# Design review: a minibinder against a SIR2-like domain-containing protein

Target, a SIR2-like domain-containing protein from Actinomycetes (possibly a single domain of it): MDDADWRRLIDQLRSGDCTPFLGAGACYGTLPTGSELSRKWANNYKYPFPDDHDLARVMQYAAVLEGDPVSLKEQICEYLRSHGLPDFAHAGEPHALLAKFKLRVFLTTNYDNFLVEALGGAGKAASTAICSWADRNPQETPELPEPSVDEPLVYHLHGSWTEPSSLVLIEDDYLEYLANVAAAQASGNRTLIPIPVLRAMTTRPLLFVGYSLQDWTFRVLFHGLLRAIPAVRLRRHVSVQLLPPVNTPIAEAEERAKQYLVRYLDAGWRISIFWGTAAQFCDELRRRLGPDA

Starting binder, 84 residues: SGSDEEIDAEEDRKMLIKFMRALKKKLGVDISEEEIKKTVDIAVDYMKKYGITLVEMMLVLVIFVKNGMTPEELEEFIDFDFGQ

Computed backbone of the complex, before any changes:
Amino acid sequence: MDDADWRRLIDQLRSGDCTPFLGAGACYGTLPTGSELSRKWANNYKYPFPDDHDLARVMQYAAVLEGDPVSLKEQICEYLRSHGLPDFAHAGEPHALLAKFKLRVFLTTNYDNFLVEALGGAGKAASTAICSWADRNPQETPELPEPSVDEPLVYHLHGSWTEPSSLVLIEDDYLEYLANVAAAQASGNRTLIPIPVLRAMTTRPLLFVGYSLQDWTFRVLFHGLLRAIPAVRLRRHVSVQLLPPVNTPIAEAEERAKQYLVRYLDAGWRISIFWGTAAQFCDELRRRLGPDA
Amino acid sequence: SGSDEEIDAEEDRKMLIKFMRALKKKLGVDISEEEIKKTVDIAVDYMKKYGITLVEMMLVLVIFVKNGMTPEELEEFIDFDFGQ
């Protein structure tokens, strides 16, 4: 990201013209990574295949052996909850930093409650809503209060650990989730995604925090949504991303990979990239905001 | 082992057929069972070629069905997104 990208992002954060979109990397240092979780459950269930890092696949296998996918999801929720809260006083903590801005809607694919807790610590009364991806009758979407700076909305796209059955975790869940999201988009039916959430996703720049290229599932999921936006209204997004491992880990190979990914993402999605951890992003943002941050 | 790889590929094929049938039903598209099986065979081959996960391939197949793509267009899309 250059200085113009940073000035634009800071202006957007200060004015509330931004929708944060948090992935698993935002929880680094507090919760296990998806790969760590996958390998732990692969070991627990004696998963026999070499792809023990593929969380959805390992969990599908475990769910079959349990014979009760909800019981498996309860195990996952209990395990994740046992890790406690992030250190919200730490300068590199992204939930606490983002909670300070005038932001009204926060999106997450994470199951945790860290956004709600961080917003509470900032004196805000956040509400939560969970995507009803498994709902057989989408016509009865719960009415959501209009989000505000003092009463922001946290929207869980892949479920919340407060409702274990809501989790998008195993391959069967992704099948049902994707089929239902595709049907809702094709019909123009908005009962799956509430209007305040859809507005926040389509009219404001997104700030993705805690993603890697292996989390690209959202790129394809929102493909039709973002392509429907006229070019004159298309926003420039920001993504905080780790560079994927390259076959030859020399500085030139990493630089070539960065240049390729920047061109690909900018051309396809209008995404400016911060290469680093969520903590490194928070440190740089605080430095650019100055001593009042 | 090759036996484990054959079992894994067969389970992927079954899951993708199940997914394509769900898309057909929910989207109301006119795709024959023969076309579903042919498309899934292509998808499984590309999953092996590029190390594409089942979830990633399900996302690709959503785009395929929604856009009414030909098998050739599907192959070009996969090569562009995963062959780079």
């Amino acid at each position: 990201m250059d200085d113009a990208d940073w000035r634009r992002l800071i202006d957007q954060l200060r004015s509330g013209d931004c929708t944060p979109f948090l992935g698993a990397g935002a929880c680094y240092g507090t919760l296990p990574t998806g790969s760590e979780l996958s390998r732990k459950w692969a070991n627990n269930y004696k998963y026999p295949f070499p792809d023990d890092h593929d969380l959805a696949r390992v969990m599908q296998y475990a769910a079959v052996l349990e014979g009760d996918p909800v019981s498996l999801k309860e195990q996952i929720c209990e395990y994740l909850r046992s890790h406690g809260l992030p250190d919200f006083a730490h300068a590199g903590e992204p939930h606490a930093l983002l909670a300070k801005f005038k932001l009204r809607v926060f999106l997450t694919t994470n199951y945790d409650n860290f956004l709600v807790e961080a917003l509470g610590g900032a004196g805000k009364a956040a509400s939560t809503a969970i995507c009803s991806w498994a709902d057989r009758n989408p016509q009865e979407t719960p009415e959501l209060p209009e989000p505000s700076v003092d009463e922001p909305l946290v929207y869980h796209l892949h479920g919340s650990w407060t409702e274990p059955s809501s989790l998008v975790l195993i391959e069967d869940d992704y099948l049902e989730y994707l089929a239902n999201v595709a049907a809702a988009q094709a019909s123009g039916n908005r009962t799956l995604i509430p209007i305040p959430v859809l507005r926040a996703m389509t009219t404001r720049p997104l700030l993705f925090v805690g993603y890697s290229l292996q989390d690209w599932t959202f790129r394809v999921l929102f493909h039709g949504l973002l392509r429907a936006i006229p070019a004159v209204r298309l926003r420039r997004h920001v993504s905080v991303q780790l560079l994927p491992p390259v076959n030859t880990p020399i500085a030139e190979a990493e630089e070539r990979a960065k240049q390729y990914l920047v061109r690909y993402l900018d051309a396809g999605w209008r995404i400016s990239i911060f290469w680093g951890t969520a903590a490194q992003f928070c440190d740089e943002l605080r430095r650019r905001l100055g001593p009042d941050a | 082992s090759g036996s484990d790889e054959e079992i894994d590929a067969e389970e992927d094929r079954k899951m993708l057929i199940k997914f394509m049938r769900a898309l057909k039903k929910k989207l109301g598209v006119d795709i024959s069972e023969e076309e579903i099986k042919k498309t899934v065979d292509i998808a499984v081959d590309y999953m092996k070629k590029y190390g594409i996960t089942l979830v990633e391939m399900m996302l690709v197949l959503v785009i395929f069905v929604k856009n009414g793509m030909t098998p050739e267009e599907l192959e070009e899309f996969i090569d562009f997104d995963f062959g780079q």

The site centred on a target helix running from acidic Glu171 and Asp172 into a hydrophobic stretch of Tyr174, Leu175, Leu178 and Ala179. Binder helices 1 and 3 lay against it. Helix 1 also reached a target loop bearing Phe49 and Asp51, along with nearby Arg57, while helix 4 met the target around Tyr264.

All structures and changes in binding described here were computed, not measured. Each round mutated the incumbent, the best design up to that point, and was judged against it.

## Round 1: N67E and D81L

In the starting binder, Asn67 on helix 3 had no lasting contact with the target. Asp81 on helix 4 formed a salt bridge with target Arg219 and a hydrogen bond to target Tyr264.

With N67E and D81L, predicted binding went up sharply, and this variant became the incumbent. Glu67 found no steady partner, Leu81 only grazed Tyr264, and binder Gln84 lost its contact with target Tyr260. These contacts did not explain the gain, and neither mutation was tested alone. The original salt bridge was apparently dispensable.

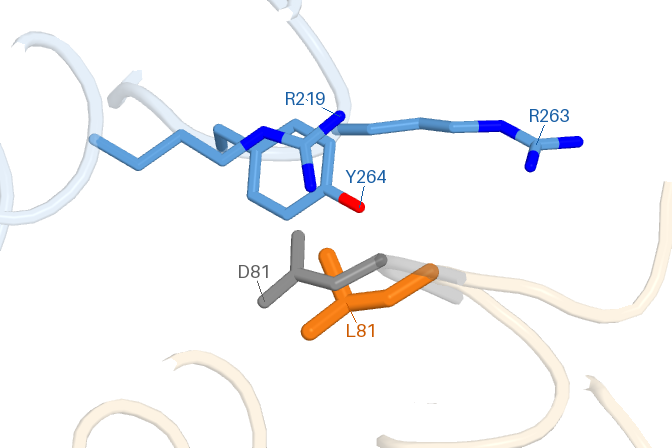
D81L beside target Arg219, Arg263 and Tyr264, with the old side chain in gray, the new one in orange and target residues in blue. Only one of the repeated predictions is pictured each time, with dashes for its possible hydrogen bonds; the description keeps to bonds found in a majority of the models.

## Round 2: Q84I

Gln84, the binder's last residue, lay in a loop and by now had no regular contact with the target.

Given Q84I, the binder was predicted to bind far worse, and the incumbent stayed. The variant could not be placed reliably on the target, so no contacts were available to explain why a branched hydrophobic residue fared so poorly at the terminus.

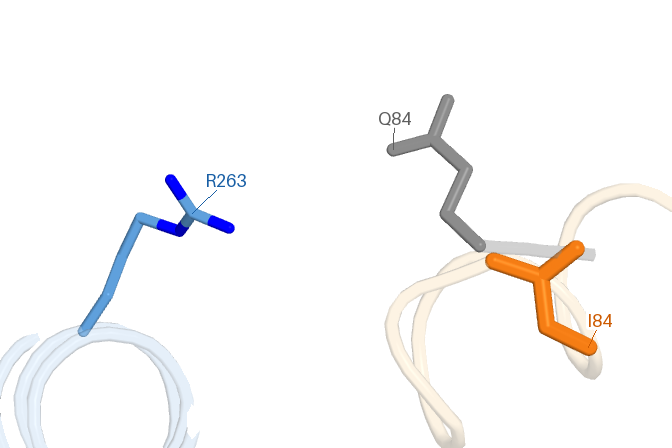
Q84I, shown with target Arg263.

## Round 3: K25E

This mutation reversed the charge of Lys25, which sat on binder helix 1 without engaging the target.

For the K25E variant, computed affinity increased relative to the incumbent, and the mutation was carried forward. Glu25 did not engage the target either. An effect on the helix's own charge balance or on longer-range electrostatics was possible, but the contacts offered no explanation.

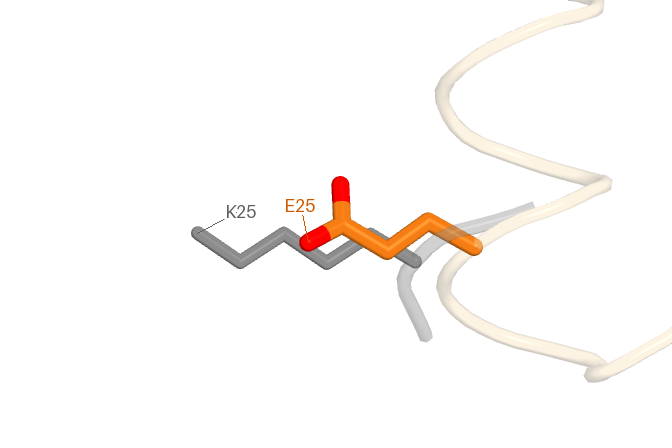
K25E, with no target residue near enough to be drawn.

## Round 4: E11H

Glu11, earlier on binder helix 1, had no persistent partner on the target.

With E11H, modelled binding went up, and the variant took over as incumbent. His11 rested against target Arg57 and hydrogen-bonded to target Glu171. Histidine can donate a hydrogen bond to a carboxylate that glutamate would repel, which probably accounted for the gain. It came even though binder Asp8 was again close to the like charge of target Asp51, as in the starting design.

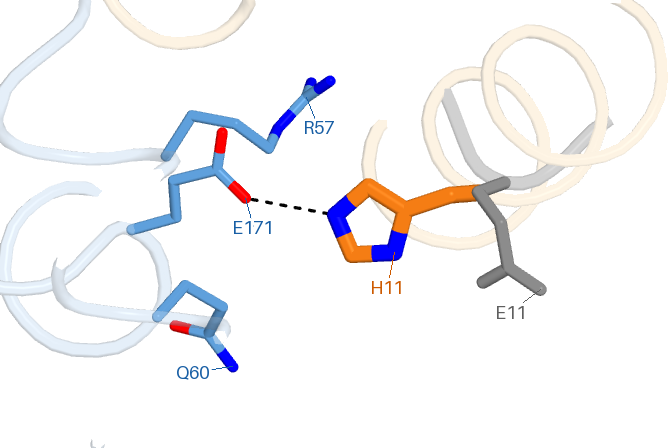
E11H among target Arg57, Gln60 and Glu171.

## Round 5: E56Q

Glu56 on binder helix 3 lay against target Trp216. Glutamine preserved its shape while removing its charge.

Given E56Q, the binder was expected to bind about as before, and the mutation was not kept. Gln56 made no lasting target contact, which suggested that the contact with Trp216 was worth little, or that removing the charge offset its loss.

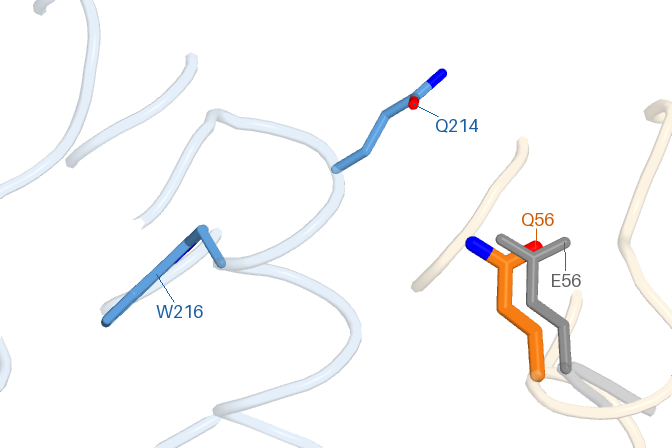
E56Q with target Gln214 and Trp216.

## Round 6: V62L

Val62 on binder helix 3 only brushed target Leu178 and Ala182.

The V62L variant roughly matched the incumbent in predicted affinity, so valine stayed. The longer leucine settled against Leu178, but binder Leu59 lost its own contact with that residue. One hydrophobic contact seemed simply to have replaced another.

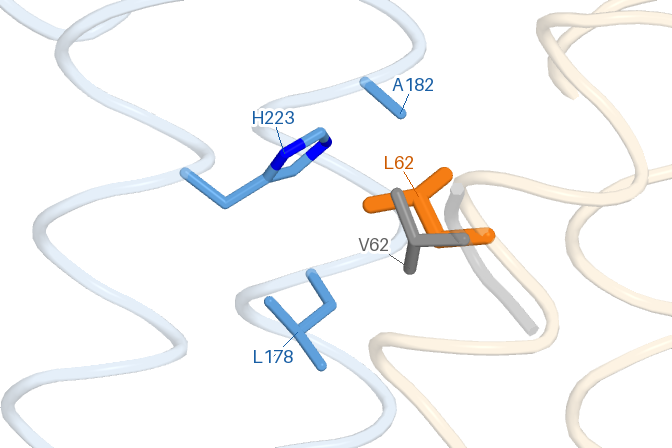
V62L with target Leu178, Ala182 and His223.

## Round 7: F82V

Phe82 on binder helix 4 leaned on target Trp216.

With F82V, computed binding stayed about level, and the incumbent was retained. Val82 still reached Trp216, now joined by binder Ile52 and Val60, and the backbone of binder Leu81 gained a hydrogen bond to target Arg219. These adjustments may have compensated for the missing ring.

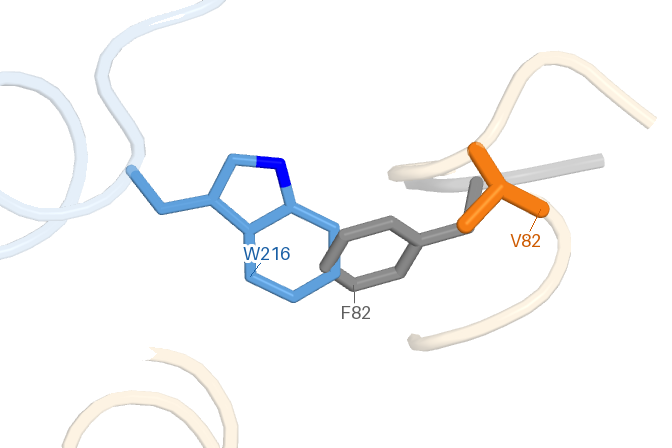
F82V beside target Trp216.

## Round 8: F77Y

Phe77 on binder helix 4 made glancing contact with target Arg263 and Tyr264. The mutation added a hydroxyl to its ring.

Given F77Y, the binder was predicted to bind much the same, and phenylalanine stayed. Tyr77 sat more fully against both target residues and hydrogen-bonded to Tyr264. The new bond may only have repaid the cost of taking the hydroxyl out of water.

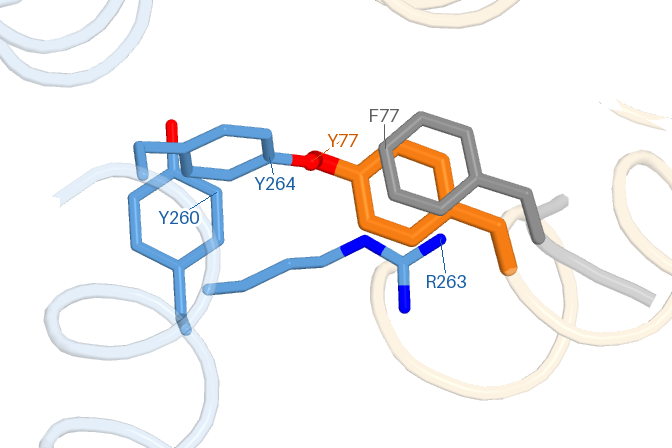
F77Y with target Tyr260, Arg263 and Tyr264.

## Round 9: F80W

Phe80 on binder helix 4 lay across target Gln259, Tyr260 and Arg263.

For the F80W variant, modelled affinity was on a par with the incumbent's, and the mutation was set aside. Trp80 touched the same residues, so the larger ring apparently found no additional useful surface.

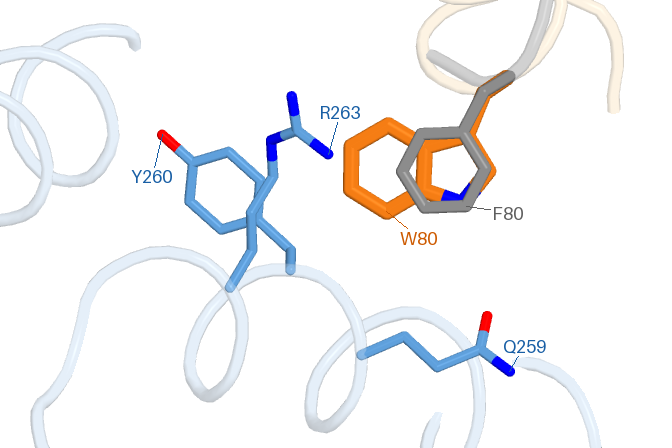
F80W with target Gln259, Tyr260 and Arg263.

## Round 10: D8L, E56K and K66T

Asp8 on binder helix 1 formed a salt bridge with target Arg57 but also sat near negatively charged target Asp51. On binder helix 3, Glu56 touched target Trp216, and Lys66 hydrogen-bonded to target Gln185.

With all three mutations, predicted binding went up, giving a new incumbent. Leu8 nestled against target Phe49, Lys56 skimmed target Gln214, and Thr66 had no steady partner. Elsewhere, binder Leu27 gained contact with target Ala183, and binder Glu67 formed a salt bridge with target Arg263. Trading charge repulsion for hydrophobic contact at position 8 was a plausible contributor, but none of the mutations was isolated, so the credit belonged to the set.

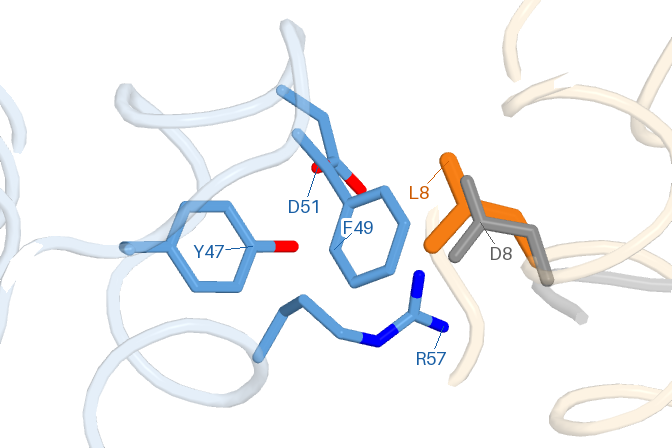
D8L with target Tyr47, Phe49, Asp51 and Arg57.

## Round 11: E67D

Binder Glu67 was now paired with target Arg263. Aspartate offered the same charge on a shorter side chain.

Given E67D, the binder was expected to bind about equally well, and glutamate was retained. Asp67 formed a salt bridge with target Arg227 instead. With either arginine available, the length of the acid seemed to matter little.

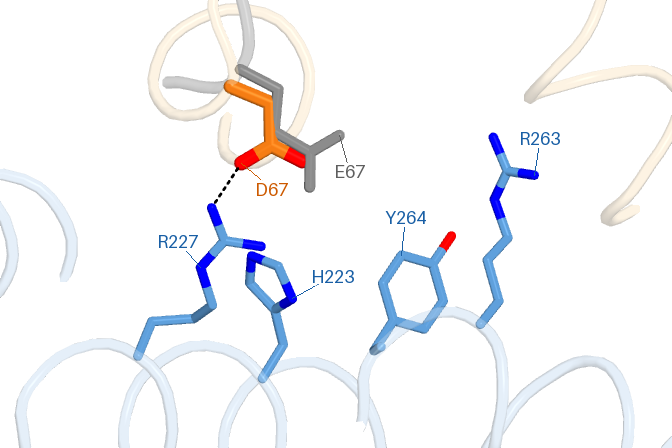
E67D with target His223, Arg227, Arg263 and Tyr264.

## Round 12: D4V and E72K

Asp4 on binder helix 1 rested on target Phe49 and Pro50, while Glu72 on binder helix 4 had no consistent target contact.

The variant carrying D4V and E72K roughly matched the incumbent in computed affinity, and neither mutation was kept. Val4 met the same loop residues, and Lys72 stayed out of the interface. Hydrophobicity at position 4 seemed to add little, although opposing effects of the two mutations could not be excluded.

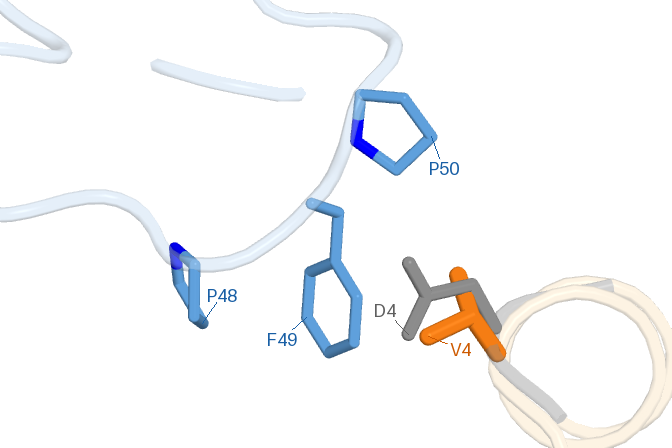
D4V with target Pro48, Phe49 and Pro50.

## Round 13: L54A and F80V

Both mutations shortened binder side chains. Leu54 on helix 3 touched target Glu171, and Phe80 covered target Gln259, Tyr260 and Arg263.

With L54A and F80V, predicted binding held roughly steady, and the incumbent stayed. Ala54 only grazed target Arg57 and Glu171, Val80 lost regular contact, and the bridge from binder Glu67 to Arg263 disappeared. The contacts did not explain why these losses were tolerated. Together with F80W, the result suggested that position 80 contributed less than its contacts implied.

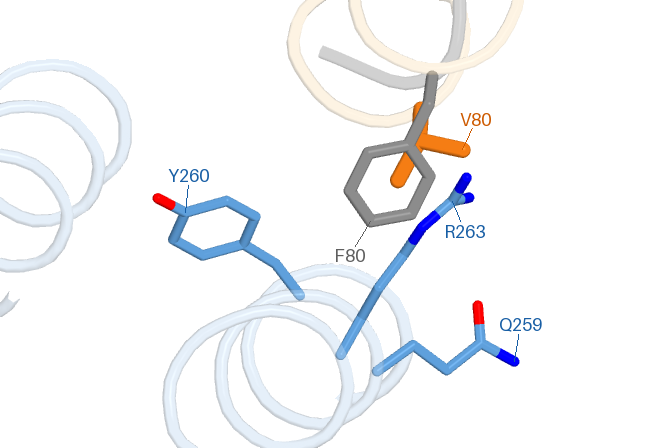
F80V with target Gln259, Tyr260 and Arg263.

## Round 14: M15K and G83Q

Met15 on binder helix 1 lay against target Glu171 and Asp172. Gly83, in the binder's terminal loop, had no stable partner.

Given M15K and G83Q, the binder was predicted to bind much as before, and the pair was dropped. Lys15 formed a salt bridge with Asp172 while binder Lys18 lost its own, so the new lysine probably just took over an existing role. Gln83 brushed target Arg256, and binder Glu67 lost its bridge to target Arg263.

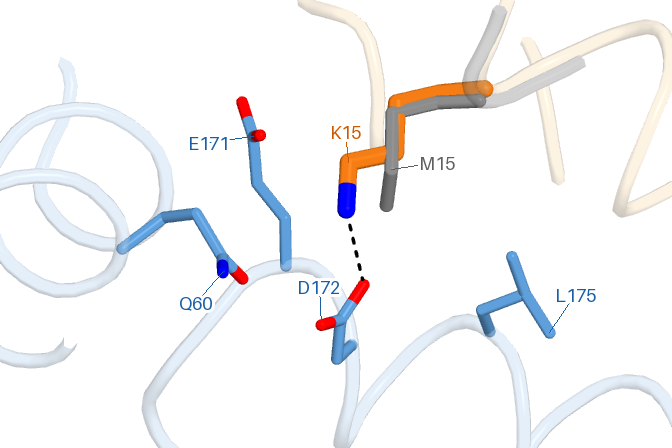
M15K with target Gln60, Glu171, Asp172 and Leu175.

## The resulting design

The best design was the incumbent from round 10, carrying D8L, E11H, K25E, E56K, K66T, N67E and D81L. It was predicted to bind far better than the start, and its interface was modelled with confidence.

Final sequence: SGSDEEILAEHDRKMLIKFMRALKEKLGVDISEEEIKKTVDIAVDYMKKYGITLVKMMLVLVIFVTEGMTPEELEEFIDFLFGQ

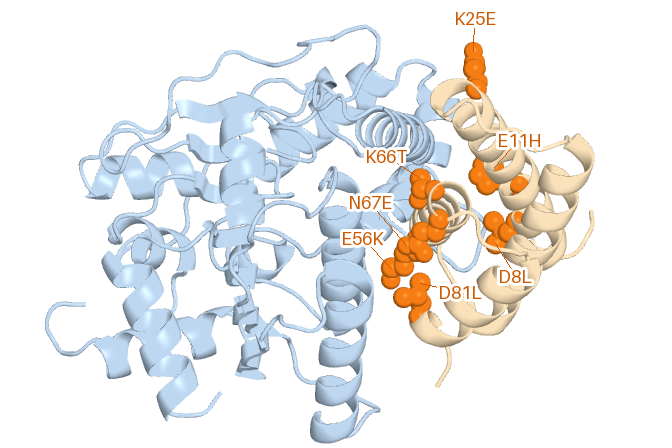
The whole final complex, with the target in pale blue, the binder in pale orange and side chains that differ from the start as orange spheres.

## What this target wants from a binder

The design the predictions favored covered the target's central helix, from Tyr174 to Ala183, with hydrophobic binder residues Phe19, Leu23, Leu27, Val55, Met58 and Leu59. Around them, binder Asp12 paired with target Arg57, binder Lys18 with target Asp172, and binder Lys26 with target Asn180. These positions were never mutated, so their importance was inferred from the structures alone.

On binder helix 1, the predictions favored histidine at position 11, hydrogen-bonding to target Glu171, and glutamate over lysine at 25. Leucine at 8, against target Phe49, was favored as part of a set with binder Lys56 and Thr66. The largest predicted gain came from combining an acid at 67 with leucine at 81. In the final complex, binder Glu67 paired with target Arg263, while Leu81 lay against target Tyr260 and made backbone hydrogen bonds to it and to target Arg256.

The clearest thing to avoid was isoleucine in place of the binder's terminal Gln84. The predictions also gave no reward for larger side chains at binder positions 62, 77 and 80, or for new contacts that took a target partner from a neighbouring binder residue.